# Minibinder swaps against staphylococcal SarZ

The binder covers a mostly helical surface of SarZ, an HTH-type transcriptional regulator from Staphylococcus. That surface combines aromatic and aliphatic side chains with short loops and a stretch rich in lysine and arginine. All structures and outcomes here are computed rather than measured, so every statement about binding is a prediction.

Target sequence: MSNSTKKNLDHDLCFLFYITTKEVINRFNKFLKQYNISFPNYMVLSYIEDDEEVFVKTLCNKLFLDSGTISPIVKRLEKKNLVIRKRLPEDERKVMLSLTEEGKELKAQFKNISTQVINQLNLDSDEKEDYYNMMRGFAQKNLSQPEV

Starting binder, 82 residues: SSEADEAEYRDLARKARIVAHYHFFGDDDEDEDDLTPEVRRLKAKAASLSPEQIAAMMLVLFQGPNPGNIRRQIAIFRRLLQ

Computed backbone of the complex, before any changes:
Amino acid sequence: MSNSTKKNLDHDLCFLFYITTKEVINRFNKFLKQYNISFPNYMVLSYIEDDEEVFVKTLCNKLFLDSGTISPIVKRLEKKNLVIRKRLPEDERKVMLSLTEEGKELKAQFKNISTQVINQLNLDSDEKEDYYNMMRGFAQKNLSQPEV
Amino acid sequence: SSEADEAEYRDLARKARIVAHYHFFGDDDEDEDDLTPEVRRLKAKAASLSPEQIAAMMLVLFQGPNPGNIRRQIAIFRRLLQ
């Protein structure tokens, strides 16, 4: 009788993705707690350039977020006075975002959070580069490209 | 038909990504009144799924629609998303 249940690489690999993703997000949240924002809020703020207006659709594409999940995030950021939301007069479905001065000041404080998270991991420089190249290749092969 | 299968896959995958979003991020500072009824239901679903169920859902999402396997992929999504 074969040991058909002894090795299930597909499930093991997917579970490793799940565990490592969850741990990285948990470490981000510990640093973000001092700013009273969540990881999704951090992601959206980080991808709005200080002196630009950006369409919400562009952010959805860049962040791989669904429109149903980004709308509550944007409303929360607006309530916190971190972003300005602007509907275009010619098409109310086209929504643009820009940072308030408070949003810019908060985003400026994020500058080393990802470095601090990665520094908590036991990775030397070669390992870090190997994981980066592997994950970048995975993302290019398996995830949709953002629209220009 | 294969067009109908791909359309169903896309709709289920959209819902699965919302479930995955709330499972991993959980957003306690979110106002529930800002959520559509669909998103509120999917957020609740995310709380009810086990890590193994989320991992299985993610495996299907990463594979993308596979013409030779798409009906099985749809069945997995339907079971997890009800």

Each step makes one or more swaps in the incumbent, the best binder so far, and compares the result with it.

## Step 1: p.Lys15Gln

Binder Lys15, in the first helix, has no lasting contact with SarZ. With glutamine there, the predicted effect is neutral and the starting design remains the incumbent. Gln15 makes no steady contact either, which probably explains the indifference, although binder Arg17 picks up a salt bridge to target Asp66.

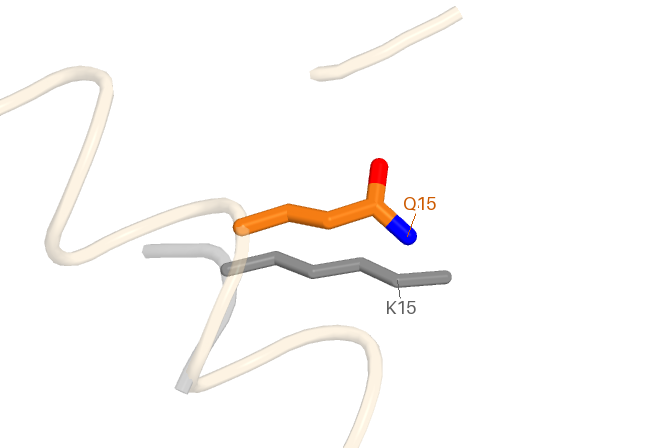
The p.Lys15Gln site has no target residue near enough to draw; close-ups show old side chains in gray, new ones in orange and target residues in blue. Only one of the repeated predictions is pictured each time, with dashes for its possible hydrogen bonds; the text follows the consensus of the predictions, so the two can differ.

## Step 2: p.Asp29Tyr

Binder Asp29 lies in the loop after the first helix and forms a backbone hydrogen bond with target Arg76. The tyrosine variant underperforms in silico and is dropped. It cannot be placed reliably on SarZ, so its contacts are unknown. A small acid may suit this basic neighborhood better than a neutral ring.

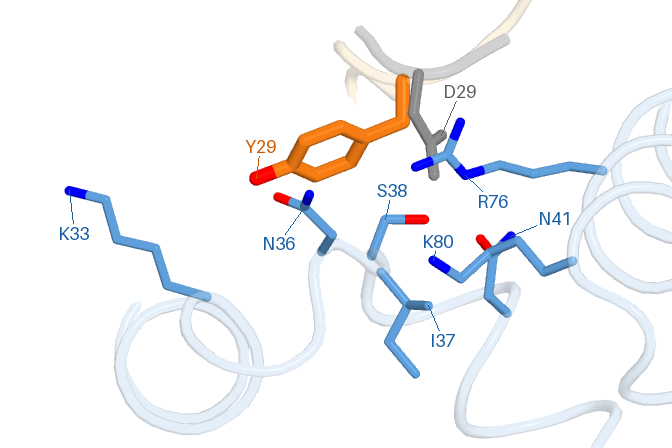
The p.Asp29Tyr swap near target Ser38, Asn41, Arg76 and Lys80.

## Step 3: p.Asp31Phe, p.Leu35Pro and p.Val39Glu

In the binder's loop, Asp31 forms a salt bridge with target Lys79 and Leu35 rests on target Pro72, while Val39 in the second helix meets target Gly68. The predicted effect is strongly negative, and the incumbent stands. No dependable binding mode emerges. The lost charge pair, a proline constraining the loop and an acid near target Asp66 could each contribute.

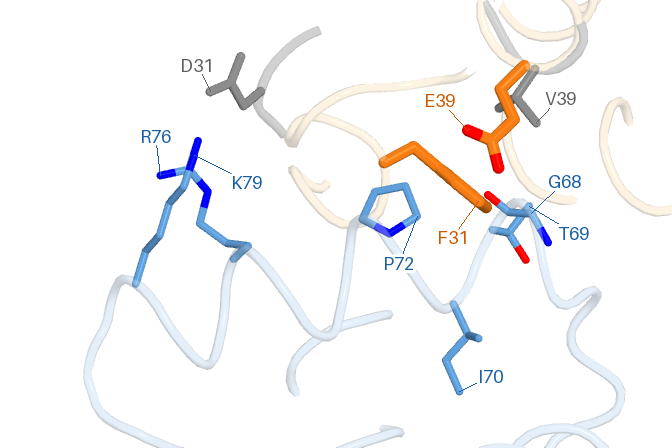
The p.Asp31Phe and p.Val39Glu swaps, overlaid on the incumbent's pose, with target Gly68, Pro72, Arg76 and Lys79.

## Step 4: p.His21Arg, p.Phe25Thr and p.Leu59Asp

The binder's first helix sets His21 against target Pro40 and Thr69, and Phe25 against target Ile25, Phe39, Pro40 and Met43. Binder Leu59, in the third helix, touches target Cys14. These swaps are expected to reduce affinity sharply and are discarded. The variant's position on SarZ is uncertain. Putting charged or polar groups against largely nonpolar surface is a plausible cause, though no one swap can be blamed.

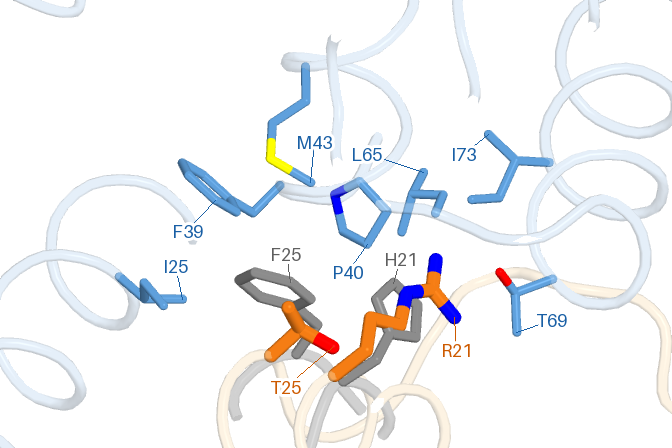
The p.His21Arg and p.Phe25Thr swaps beside target Ile25, Phe39, Pro40, Met43 and Thr69.

## Step 5: p.His23Trp

Binder His23, in the first helix, both hydrogen-bonds to target Tyr18 and leans on it. Tryptophan underperforms in silico, so histidine stays. The model gives no trustworthy arrangement for this complex. The larger ring may be unable to fit while preserving the hydrogen bond.

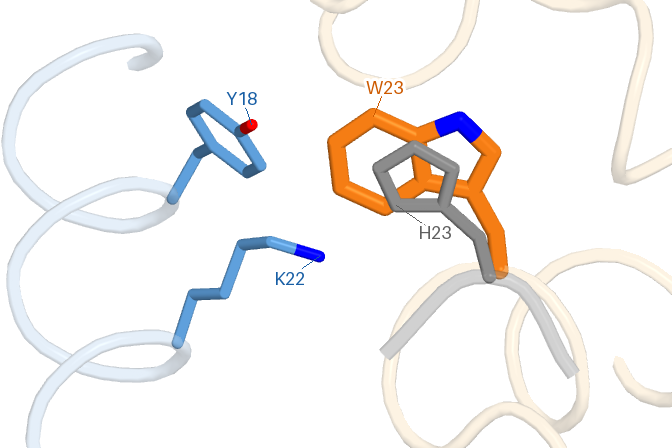
The p.His23Trp swap with target Tyr18 and Lys22.

## Step 6: p.Glu30Ile

Binder Glu30, in the loop, lies against target Pro72. Isoleucine is expected to enhance affinity, and this variant becomes the incumbent. Ile30 keeps the Pro72 contact and also reaches target Ile73. A branched hydrocarbon probably covers this nonpolar patch better than a carboxylate, which is costly to remove from water.

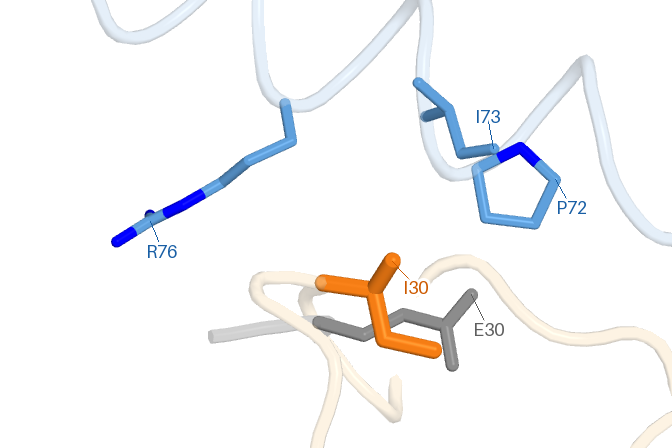
The p.Glu30Ile swap with target Pro72, Ile73 and Arg76.

## Step 7: p.Leu59Ala

Binder Leu59 rests on target Cys14. Shortening it to alanine leaves predicted affinity about level, and the swap is not kept. Ala59 only grazes Cys14, and binder Ile30 loses touch with target Ile73. The leucine's bulk seems to add little.

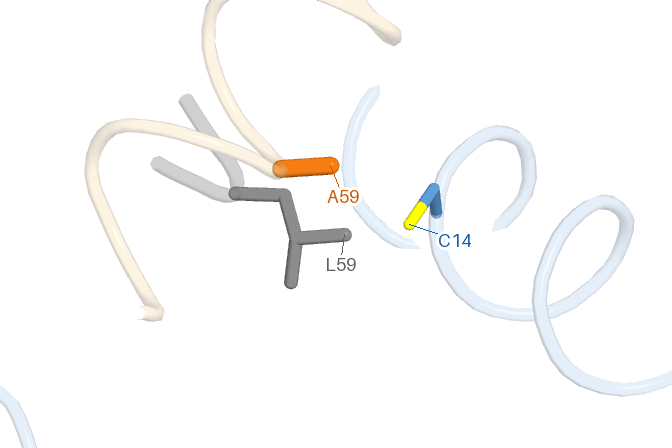
The p.Leu59Ala swap opposite target Cys14.

## Step 8: p.Val39Tyr, p.Glu52His and p.Leu59Ala

Binder Val39 touches target Gly68. In the binder's third helix, Glu52 just brushes target His11 and Phe15, and Leu59 meets target Cys14. The variant matches the incumbent in silico without replacing it.

Tyr39 adds a hydrogen bond and packing with target Asp66, His52 settles on target Phe15, and Ala59 touches Cys14. Binder His21 gains target Leu65, but binder Ile18 and Tyr22 leave target Thr69. These gains and losses may cancel.

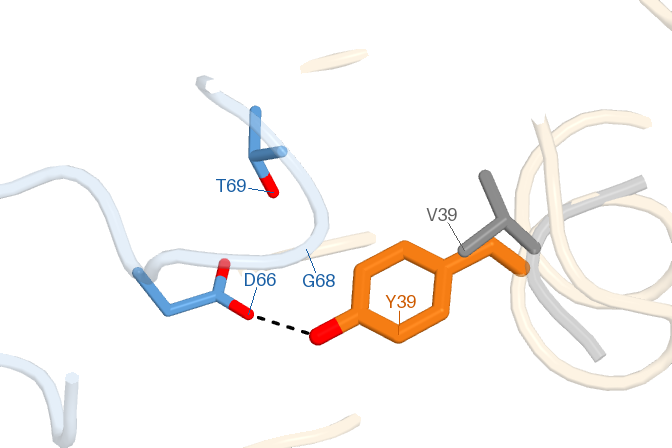
The p.Val39Tyr swap with target Asp66, Gly68 and Thr69.

## Step 9: p.His23Asn, p.Phe24Ile and p.Val39Tyr

Binder His23 hydrogen-bonds to target Tyr18, its neighbor Phe24 spreads across target Tyr18, Thr21, Lys22 and Ile25, and Val39 sits on target Gly68. The predicted effect is positive, and all three swaps enter the incumbent.

Asn23 preserves the bond and packing with Tyr18, Ile24 holds only Tyr18 in this model, and Tyr39 again bonds to target Asp66. Binder Ala55 gains target Phe15, while binder His21 trades target Pro40 for Leu65. Smaller side chains may let the first helix seat more comfortably, but the contacts do not clearly explain the gain, and no swap is isolated.

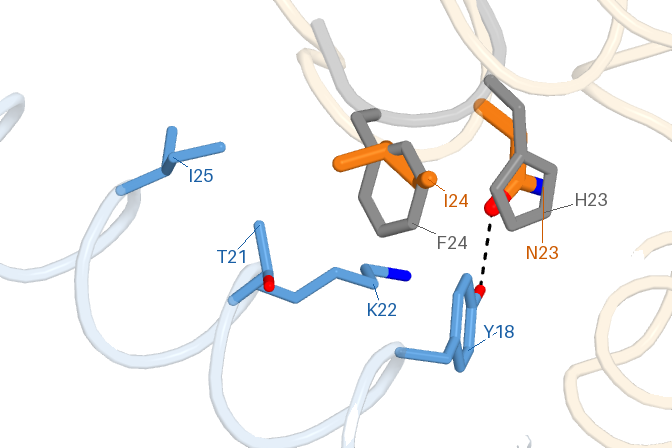
The p.His23Asn and p.Phe24Ile swaps with target Tyr18, Thr21, Lys22 and Ile25.

## Step 10: p.His21Phe, p.Phe25Ala and p.Asp27Gly

Binder His21 now touches target Leu65 and Thr69, Phe25 covers target Ile25, Phe39, Pro40 and Met43, and Asp27 in the loop skims target Ser38. This combination outperforms the incumbent in silico and takes its place.

Phe21 spans target Pro40, Met43, Leu65, Thr69 and Ile73. Ala25 makes only glancing contact and Gly27 nothing steady, while binder Asp29 gains a hydrogen bond to Ser38. Phe21 seems to take over part of the hydrophobic patch that Phe25 vacates, and glycine may let the loop adjust. The credit belongs to the set.

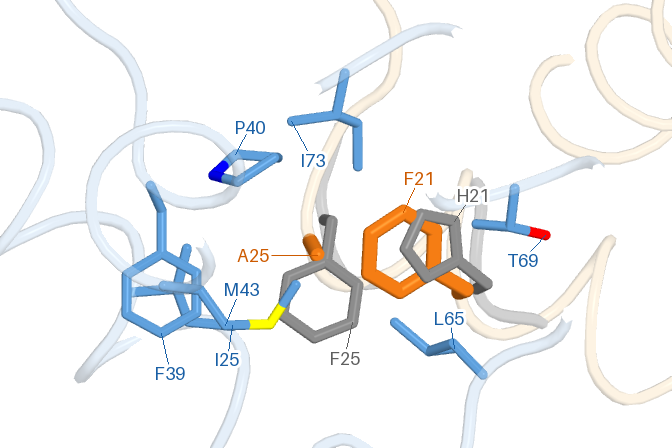
The p.His21Phe and p.Phe25Ala swaps among target Pro40, Met43, Leu65, Thr69 and Ile73.

## Step 11: p.Arg14Gly, p.Asp31Tyr and p.Pro51Leu

Binder Arg14, in the first helix, hardly reaches target Asp66. Binder Asp31 pairs with target Lys79, and Pro51 in the third helix lies on target Phe15 and Tyr18. The variant underperforms by a wide margin in silico and is set aside.

Gly14 has no stable partner and Leu51 keeps the proline's contacts. Tyr31 leans on target Arg76 in place of the salt bridge. Binder Asp29 also loses its bridge to target Lys80, and binder Ile30 leaves target Pro72, which points to a disturbed loop.

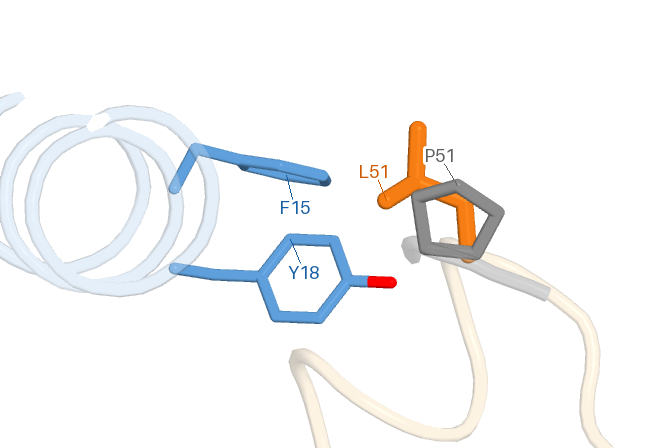
The p.Pro51Leu swap with target Phe15 and Tyr18.

## Step 12: p.Asp29Glu, p.Leu35Tyr and p.Met58Phe

Binder Asp29 now hydrogen-bonds to target Ser38 and forms salt bridges with target Arg76 and Lys80. Binder Leu35 touches target Pro72, and Met58 in the third helix touches target Tyr18. A large drop in affinity is expected, so none of these swaps is kept.

Tyr35 and Phe58 retain the old partners, but Glu29 has only a backbone hydrogen bond to Arg76. The longer acid may be out of register with its polar partners, although the two new rings could also cost something.

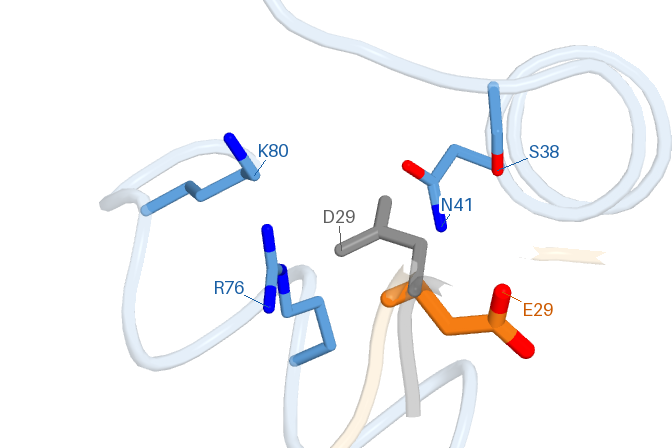
The p.Asp29Glu swap with target Ser38, Asn41, Arg76 and Lys80.

## Step 13: p.Asp31Tyr

The salt bridge from binder Asp31 to target Lys79 is the contact at issue, and this time the swap comes alone. Its predicted effect is strongly negative, and aspartate stays.

Tyr31 again lies on target Arg76, and binder Asp29 loses its bridges to both Arg76 and Lys80. New links from Asp29 to target Asn41 and from binder Asp34 to target Lys75 evidently do not compensate. The ring probably disrupts the surrounding charge network, and this swap could by itself account for the drop in step 11.

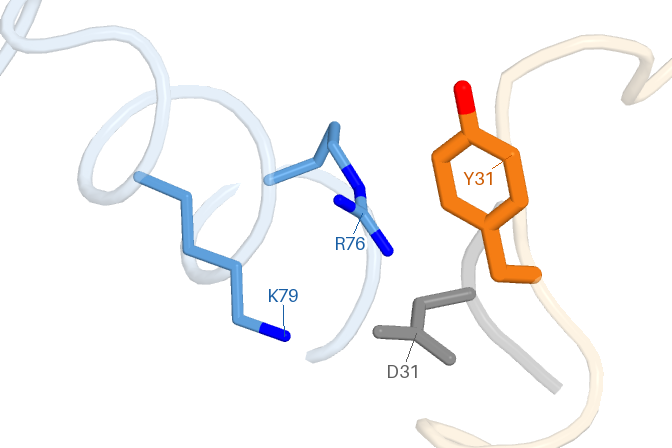
The p.Asp31Tyr swap with target Arg76 and Lys79.

## Step 14: p.Asp29Asn, p.Pro51Ala and p.Leu59Met

Binder Asp29 engages target Ser38, Arg76 and Lys80, Pro51 rests on target Phe15 and Tyr18, and Leu59 touches target Asp10 and Cys14. In silico the variant underperforms heavily, leaving the incumbent unchanged.

Asn29 keeps the Ser38 bond and has a backbone bond to Arg76, but a neutral amide cannot form salt bridges. Ala51 retains its partners, Met59 keeps only Cys14, and binder Ile30 slips off target Pro72. The missing charge is a likely cause, though it is not tested separately.

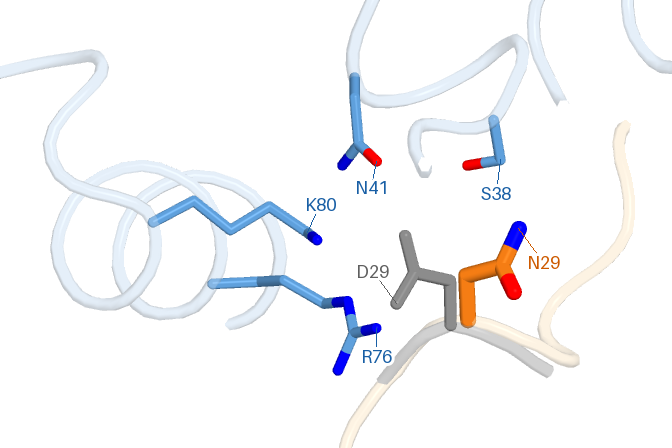
The p.Asp29Asn swap with target Ser38, Asn41, Arg76 and Lys80.

## Step 15: p.Ala25Trp

Binder Ala25 lightly brushes target Ile25, Phe39 and Pro40. Tryptophan is expected to leave affinity essentially unchanged, and alanine is retained. Trp25 covers target Phe39, Pro40, Met43 and Leu65, but binder Phe21 loses Met43. The two rings appear to compete for the same surface.

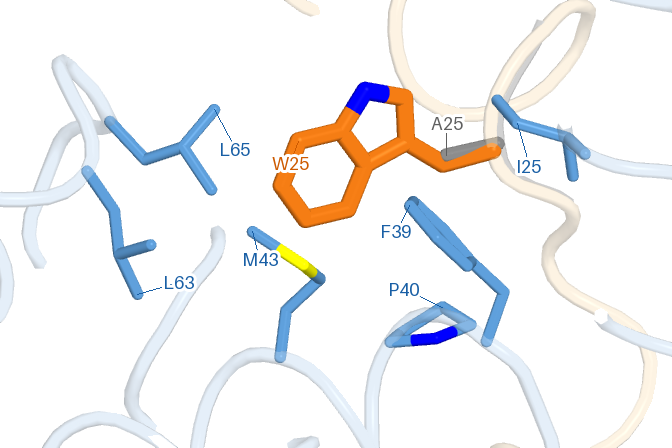
The p.Ala25Trp swap with target Phe39, Pro40, Met43 and Leu65.

## Step 16: p.Ile24Arg, p.Ile30Glu and p.Leu59Ile

In the incumbent, binder Ile24 touches target Tyr18, Thr21 and Lys22, Ile30 covers target Pro72 and Ile73, and Leu59 meets target Asp10 and Cys14. The predicted effect is large and negative, and the variant is not adopted.

Arg24 keeps only Thr21, Glu30 scarcely reaches its nonpolar patch, and Ile59 keeps only Cys14. Undoing step 6 probably contributes, and placing a positive charge near target Lys22 may add to the cost.

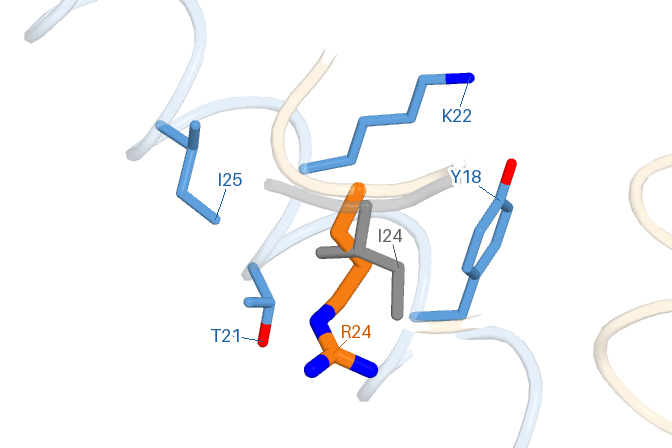
The p.Ile24Arg swap with target Tyr18, Thr21, Lys22 and Ile25.

## The resulting design

The best design is the incumbent from step 10, carrying p.His21Phe, p.His23Asn, p.Phe24Ile, p.Phe25Ala, p.Asp27Gly, p.Glu30Ile and p.Val39Tyr. It far outperforms the starting binder in silico, and its interface is modelled with confidence.

Final sequence: SSEADEAEYRDLARKARIVAFYNIAGGDDIDEDDLTPEYRRLKAKAASLSPEQIAAMMLVLFQGPNPGNIRRQIAIFRRLLQ

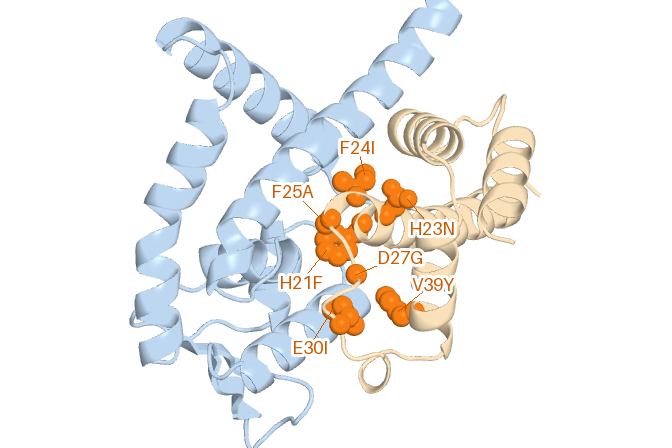
The whole final complex, with SarZ in pale blue, the binder in pale orange and side chains that differ from the start as orange spheres.

## What SarZ wants from a binder

The predictions favor short acids facing the target's basic stretch: binder Asp31 for Lys79, and binder Asp29 for Ser38, Arg76 and Lys80. Between them, binder position 30 does better with isoleucine than glutamate against target Pro72 and Ile73.

On the hydrophobic patch around target Pro40, Met43 and Leu65, the favored design places binder Phe21, after which extra bulk at position 25 brings no predicted gain. Target Tyr18 is met by a compact hydrogen-bonding residue at binder position 23 and by nonpolar Ile24, Pro51, Ile54 and Met58. Binder Tyr39 bonds to target Asp66, though its own benefit is unproven. Binder positions 15 and 59 tolerate glutamine and alanine, respectively.

The clearest things to avoid in the binder are tyrosine at 29 or 31 and tryptophan at 23. Combined swaps also suggest caution about lengthening or neutralizing Asp29, and about putting charges at positions 21, 24 or 59.